User: What surface does this minibinder cover on its target, a dehydrogenase from Oceanospirillaceae?

Target: MSERLNDLTQRLHQVGERLRKAQPQSAGVISDEILHQLDQVIDQLREHSGAGYQEGHDWVVQIFTHLPQLNPVIDRDILWYFGGDCLHFLTDDEIALFQQLDEKEAEAESNGEDFDRTAEKARLSAAD

Starting binder: MKLTFEQAYELVEKLLGEQDAEIQAAMTDGNPYYLVEALKNVPNPDESKLTDEEREIFRALRR

Computed backbone of the complex, before any changes:
Amino acid sequence: MSERLNDLTQRLHQVGERLRKAQPQSAGVISDEILHQLDQVIDQLREHSGAGYQEGHDWVVQIFTHLPQLNPVIDRDILWYFGGDCLHFLTDDEIALFQQLDEKEAEAESNGEDFDRTAEKARLSAAD
Amino acid sequence: MKLTFEQAYELVEKLLGEQDAEIQAAMTDGNPYYLVEALKNVPNPDESKLTDEEREIFRALRR
Repeated sequence: MSERLNDLTQRLHQVGERLRKAQPQSAGVISDEILHQLDQVIDQLREHSGAGYQEGHDWVVQIFTHLPQLNPVIDRDILWYFGGDCLHFLTDDEIALFQQLDEKEAEAESNGEDFDRTAEKARLSAAD
Repeated sequence: MKLTFEQAYELVEKLLGEQDAEIQAAMTDGNPYYLVEALKNVPNPDESKLTDEEREIFRALRR
């Protein structure tokens, strides 16, 4: 779980960096408000605050609902990690991929084996 | 099939407009990744704006 939390937090940090880079060209689409909200989500997740998952989930739904031109910046893994309404933005194939990936990770943990999520995700995506 | 940055930018500009192309382009240093992601999800694309070559590329991205 802490590795998933670290991955989620790192991906969200990268999202924030990319949005800040694009903000000057966005004509107000990328507001200081959405960036501040994202910073608060990241801080809450890093502090292991219980609100971080819910507020992060809601932040992502806000993007897909009200700011759809920003959808490409949201890693598909972020949608899977938050779950809930975020899952509506994944395809059935993507859900199957993430389910299989989580099952393989759980199996490796059960066997006391190391698991490279990034390599396995790439392998499963290529096999399809 | 890997698009160049310029190919992806032109396609996004034609289908979604200059502002969307500028936003996706600004997120990277010359990597077309976000431009390509935007192309995969264009709602109701007006393919009449595309050349025959551009249309084939666009359709290949969306499967």

Model: It covers two helical stretches of the target, one running from R18 to S26, the other bearing Q69, P72 and V73. All structures and outcomes here are computed predictions, with no binding measurements behind them. Each round makes swaps in the parent, the best design so far.

User: The binder's loop residue D29 forms a salt bridge with target K21. What does D29→L do?

Model: Predicted affinity falls, and no reliable pose emerges. Leucine cannot pair with lysine's charge, which may explain the loss.

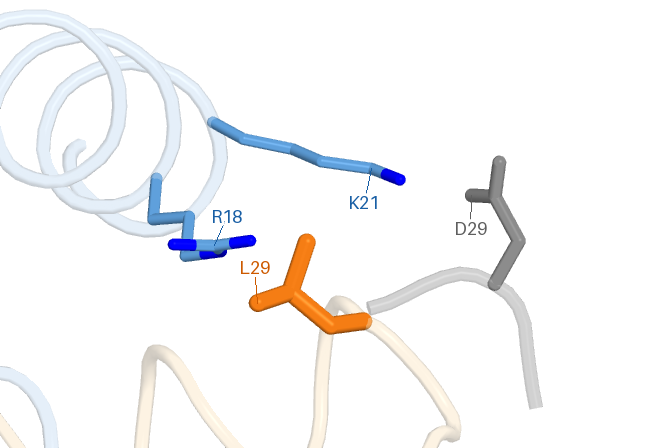
D29→L is overlaid on the parent's pose near target R18 and K21, with the old side chain gray, the new orange and target residues blue. Here and below, any dashes link polar atoms that lie close in one sampled model; the description keeps to bonds found in a majority of the models.

User: Q24, in binder helix 2, hydrogen-bonds to target Q69's backbone and rests against P72. What about Q24→N?

Model: Predicted affinity holds about level, and the parent stays. Asparagine, one carbon shorter, only grazes those residues, and binder M27 loses contact with target A22. The contacts don't explain why this costs so little.

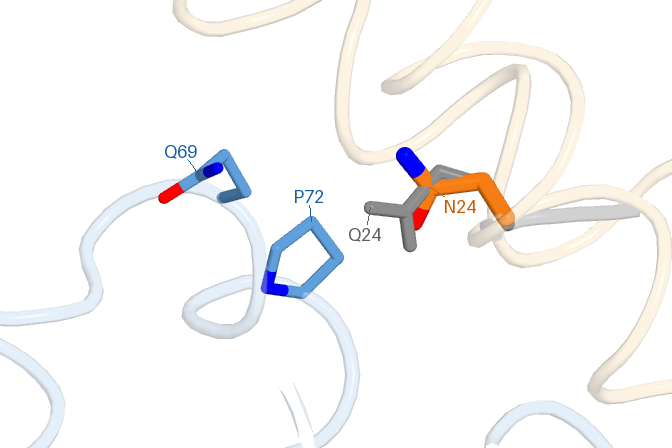
Q24→N is shown beside target Q69 and P72.

User: In binder helix 3, E37 lies against target P72. How does E37→H fare?

Model: The modelled interface deteriorates, leaving the binder's placement uncertain. A rigid ring may fit poorly beside that proline.

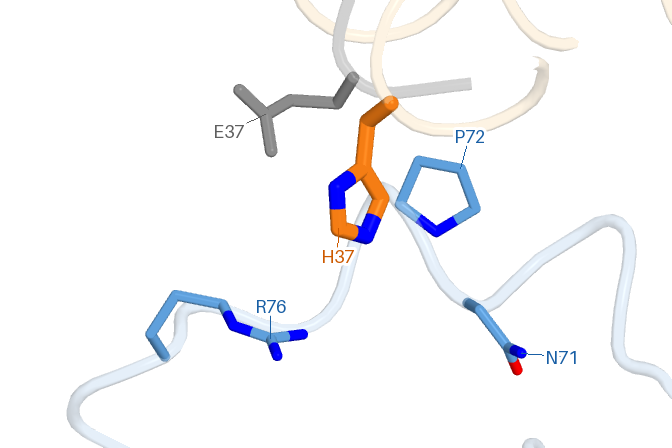
E37→H appears with target N71, P72 and R76.

User: D20, in binder helix 2, contacts target Q69. And D20→E?

Model: Predicted affinity falls, without a dependable pose. The charge is unchanged, so the extra length is the likelier problem.

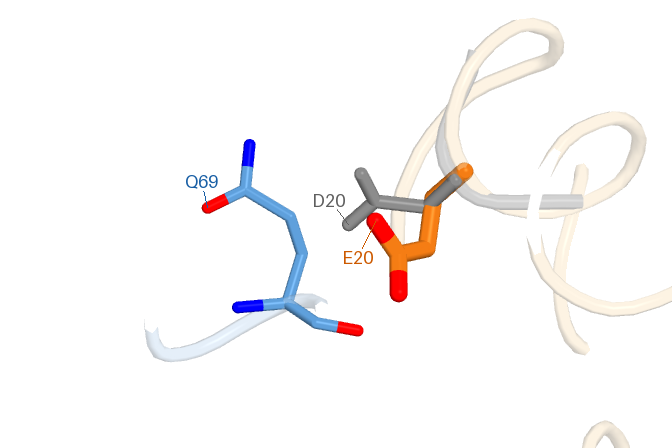
D20→E is overlaid on the parent's pose beside target Q69.

User: Suppose E22→Q comes with Y34→F. Binder E22, in helix 2, grazes target Q25, while Y34, in helix 3, sits against target R18, P72 and V73.

Model: Together they make the modelled interface deteriorate, and the pose is unresolved. Losing either glutamate's charge or tyrosine's hydroxyl could be responsible.

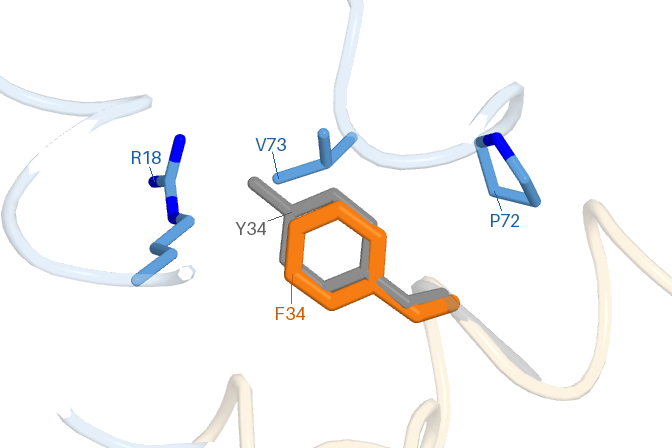
Y34→F is shown among target R18, P72 and V73.

User: What of T28→E with E37→L? The binder's loop residue T28 brushes target K21, and E37 meets target P72.

Model: Predicted affinity falls, with no trustworthy placement. The loop gains an acid while helix 3 trades one for a hydrophobic group, and their effects can't be separated.

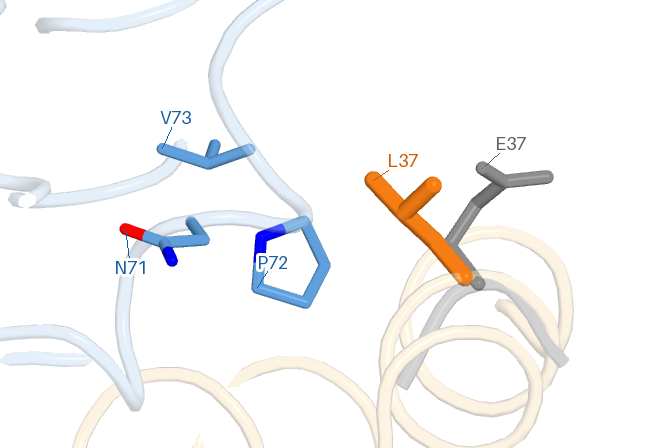
E37→L is set on the parent's pose near target N71, P72 and V73.

User: And T28→D alone, at that light contact with target K21?

Model: The modelled interface deteriorates, and no clear pose forms. An acid near lysine sounds attractive, but binder D29 already pairs with it, so a second might mostly add repulsion within the loop.

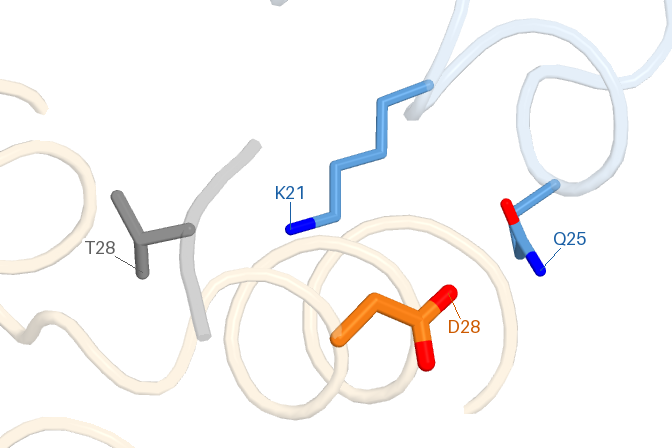
T28→D is overlaid on the parent's pose near target K21 and Q25.

User: Binder A26, in helix 2, nestles against target A22 and Q25. What if A26→Y joins Y34→T, at the contact with target R18, P72 and V73?

Model: Predicted affinity falls, and the docking is uncertain. Tyrosine may crowd alanine's small space, or threonine may leave a gap where the ring was.

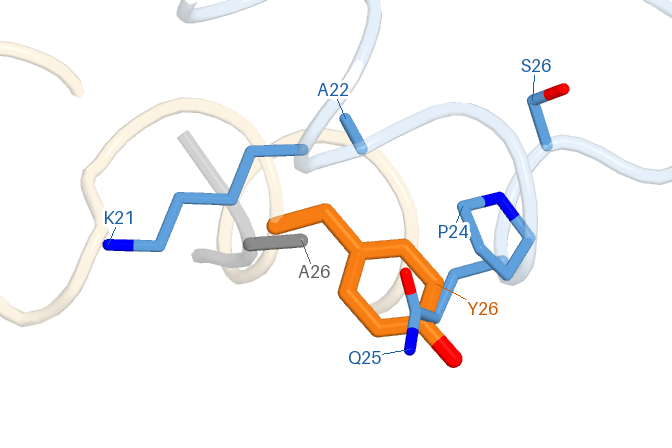
A26→Y is set on the parent's pose near target A22, Q25 and S26.

User: Take M27→V with A38→P. Binder M27, in helix 2, touches target R18, A22 and V73; A38, in helix 3, skims target P72.

Model: This pair makes the modelled interface deteriorate, with no settled pose. Valine lacks methionine's reach and proline tends to disrupt helices, so either could hurt.

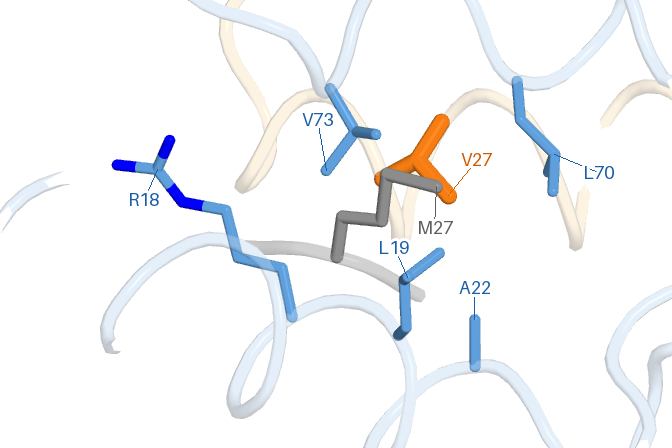
M27→V appears among target R18, L19, A22, L70 and V73.

User: How about D20→T and A38→I, where the binder meets target Q69 and grazes P72, respectively?

Model: Predicted affinity falls, and the new contacts can't be read reliably. Both side chains branch close to the backbone, which may strain their helices.

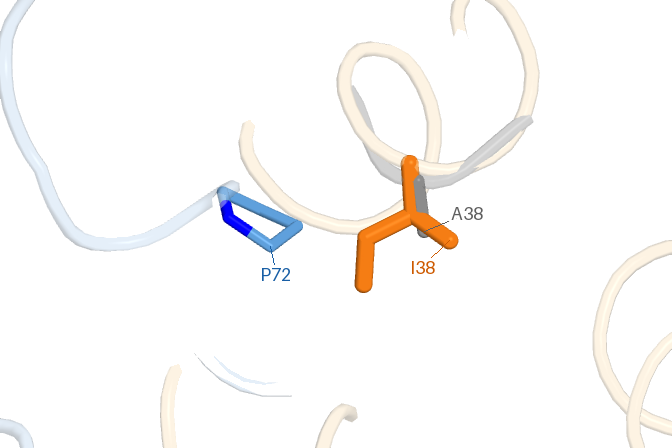
A38→I is overlaid on the parent's pose beside target P72.

User: Binder V12, in helix 1, has no consistent target contact. What happens with V12→I plus D20→Q, at the contact with target Q69?

Model: The modelled interface deteriorates, leaving no convincing pose. All three variants replacing D20 have lost ground, suggesting that a short acid suits this spot, though V12→I could contribute here.

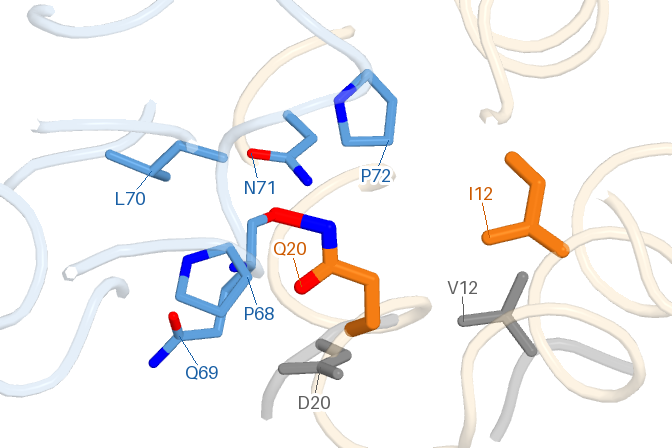
D20→Q and V12→I are shown with the target stretch from P68 to P72.

User: I23, in binder helix 2, leans on target S26. What about I23→R with A38→L, at the edge of target P72?

Model: Predicted affinity falls, so the starting design remains the parent. With the pose in doubt, a partly buried charge at 23 or crowding at 38 is only a guess.

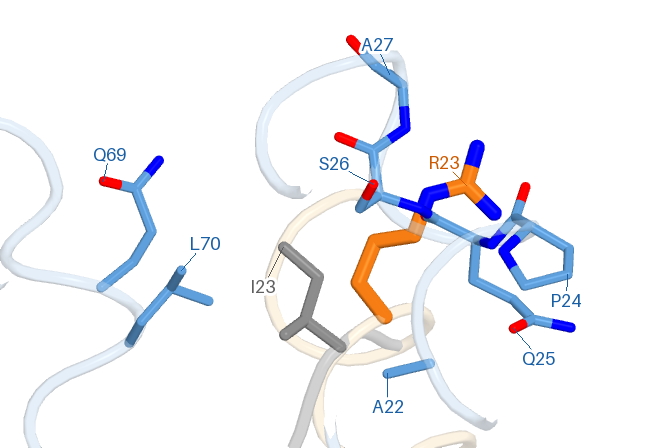
I23→R is set on the parent's pose near target S26, A27, Q69 and L70.

User: Consider E22→R with Q24→Y. Binder E22 brushes target Q25, and Q24 bonds to target Q69's backbone while touching P72.

Model: Predicted affinity rises, and both swaps enter the parent. Binder R22 now rests against target Q25. Y24 keeps the backbone hydrogen bond and lies against both Q69 and P72 of the target, while binder D20 gains a hydrogen bond to Q69. Aromatic rings often pack well on proline, which may help, but neither swap can take sole credit.

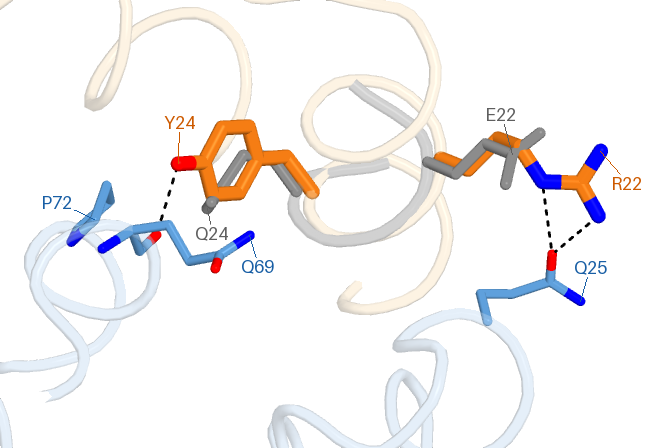
Q24→Y and E22→R appear with target Q25, Q69 and P72.

User: In this parent, Q19 of helix 2 hydrogen-bonds to target S26's backbone, and E37 only skims target P72. What follows from Q19→H and E37→T?

Model: The modelled interface improves, and both are carried forward. Binder H19 sits against target S26 and A27, and T37 against target P72, although binder M27 loses target A22. Closer packing at either swapped position plausibly outweighs what is lost.

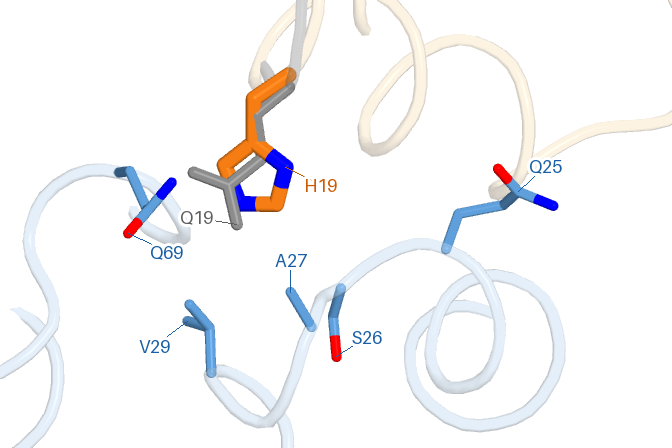
Q19→H is shown near target Q25, S26, A27 and V29.

User: What about A26→D with A38→E? The first alanine contacts target A22 and Q25, and the second just reaches target P72.

Model: Predicted affinity falls sharply, with no credible pose, and the parent stands. Acids are costly to remove from water, and either site may lack room for one.

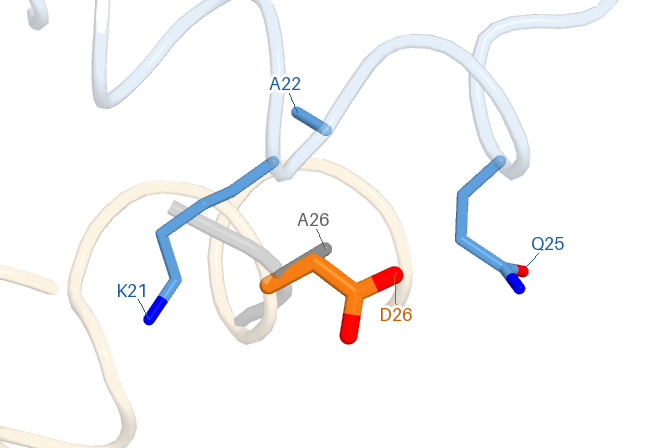
A26→D is overlaid on the parent's pose near target K21, A22 and Q25.

User: Binder T28 still brushes target K21. How does T28→Y do?

Model: Predicted affinity rises, making this the parent. Y28 lies against target R18, while binder D29 loses its salt bridge to target K21. The ring probably offers arginine a broad packing surface that the acids tried here could not, enough to offset the lost bridge.

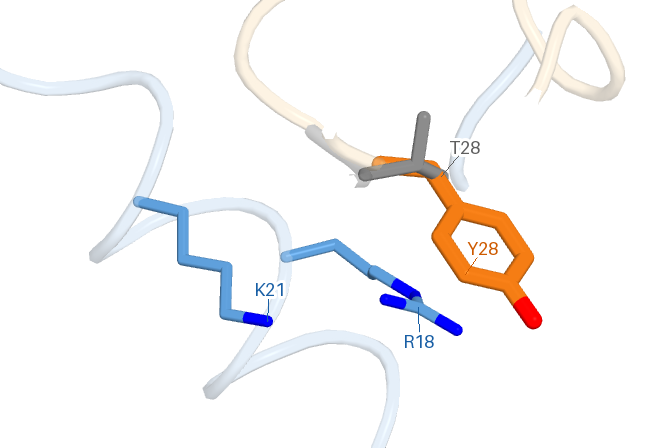
T28→Y appears beside target R18 and K21.

User: And Y34→F with A38→W? Binder Y34 still contacts target R18, P72 and V73, with A38 lightly touching that proline.

Model: The modelled interface deteriorates badly, and the placement is unreliable. Tryptophan may be too bulky, or the hydroxyl may matter; neither swap is tested alone.

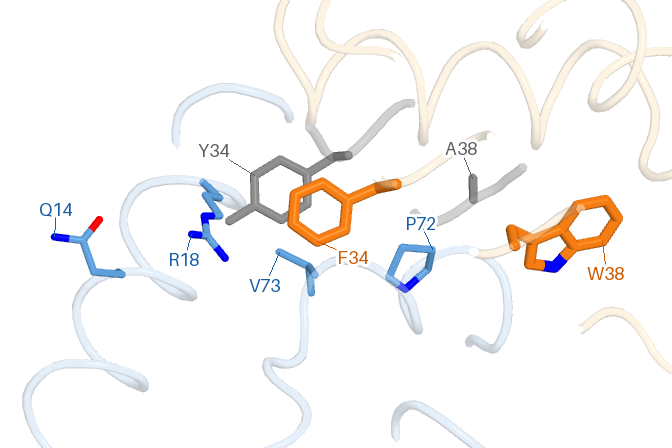
Y34→F and A38→W are shown with target Q14, R18, P72 and V73.

User: Binder Y24 bonds to target Q69's backbone and covers Q69 and P72, while A26 meets target A22 and Q25. What do Y24→R and A26→K give?

Model: A steep fall in predicted affinity, without a firm pose, so neither is kept. Possible causes are the lost ring and a long lysine forced into a small space near the like-charged target K21.

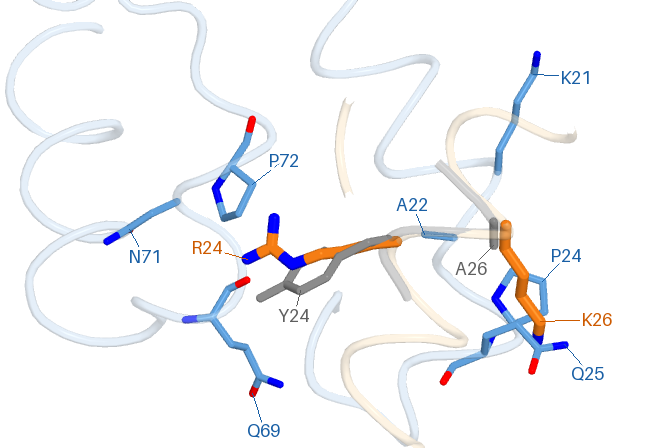
A26→K and Y24→R are set on the parent's pose near target K21, A22, Q25, Q69 and P72.

User: Which design comes out best?

Model: The one carrying Q19→H, E22→R, Q24→Y, T28→Y and E37→T, whose predicted affinity is far above the start's and whose interface is confidently modelled.

Final binder: MKLTFEQAYELVEKLLGEHDARIYAAMYDGNPYYLVTALKNVPNPDESKLTDEEREIFRALRR

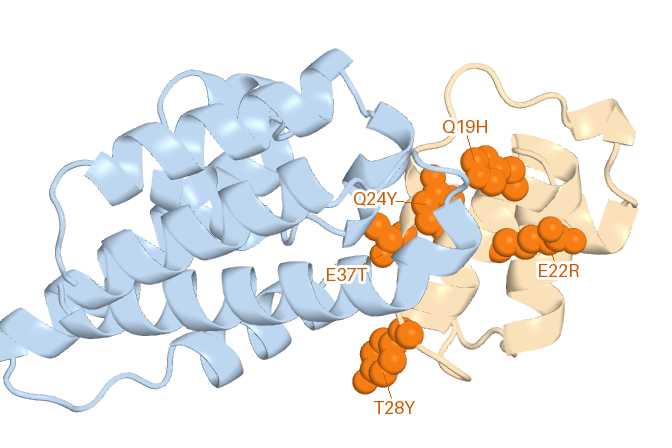
The final complex has the target pale blue, the binder pale orange and side chains that differ from the start as orange spheres.

User: What does this target want from a binder?

Model: The predictions favor close, largely uncharged packing, supported by hydrogen bonds. Binder helix 2 carries most of it. H19 and the hydrophobic I23 cover target S26, with H19 also bonding to its backbone in the final model. A short acid at 20 and tyrosine at 24 hydrogen-bond to target Q69, the ring also covering P72. A small alanine at 26 fits against target A22 and Q25. The long, flexible M27 spans target R18 and V73, and its backbone bonds to R18.

Beyond that helix, the predictions favor binder tyrosines at 28 and 34 against target R18, with Y34 also reaching target P72 and V73, and a compact threonine at 37 against that proline.

They disfavor glutamate at binder position 20, aspartate at 28, leucine at 29 and histidine at 37. Enlarging the binder's A26 or A38, or replacing its I23, M27 or Y34, also looks risky, though that evidence comes entirely from paired swaps.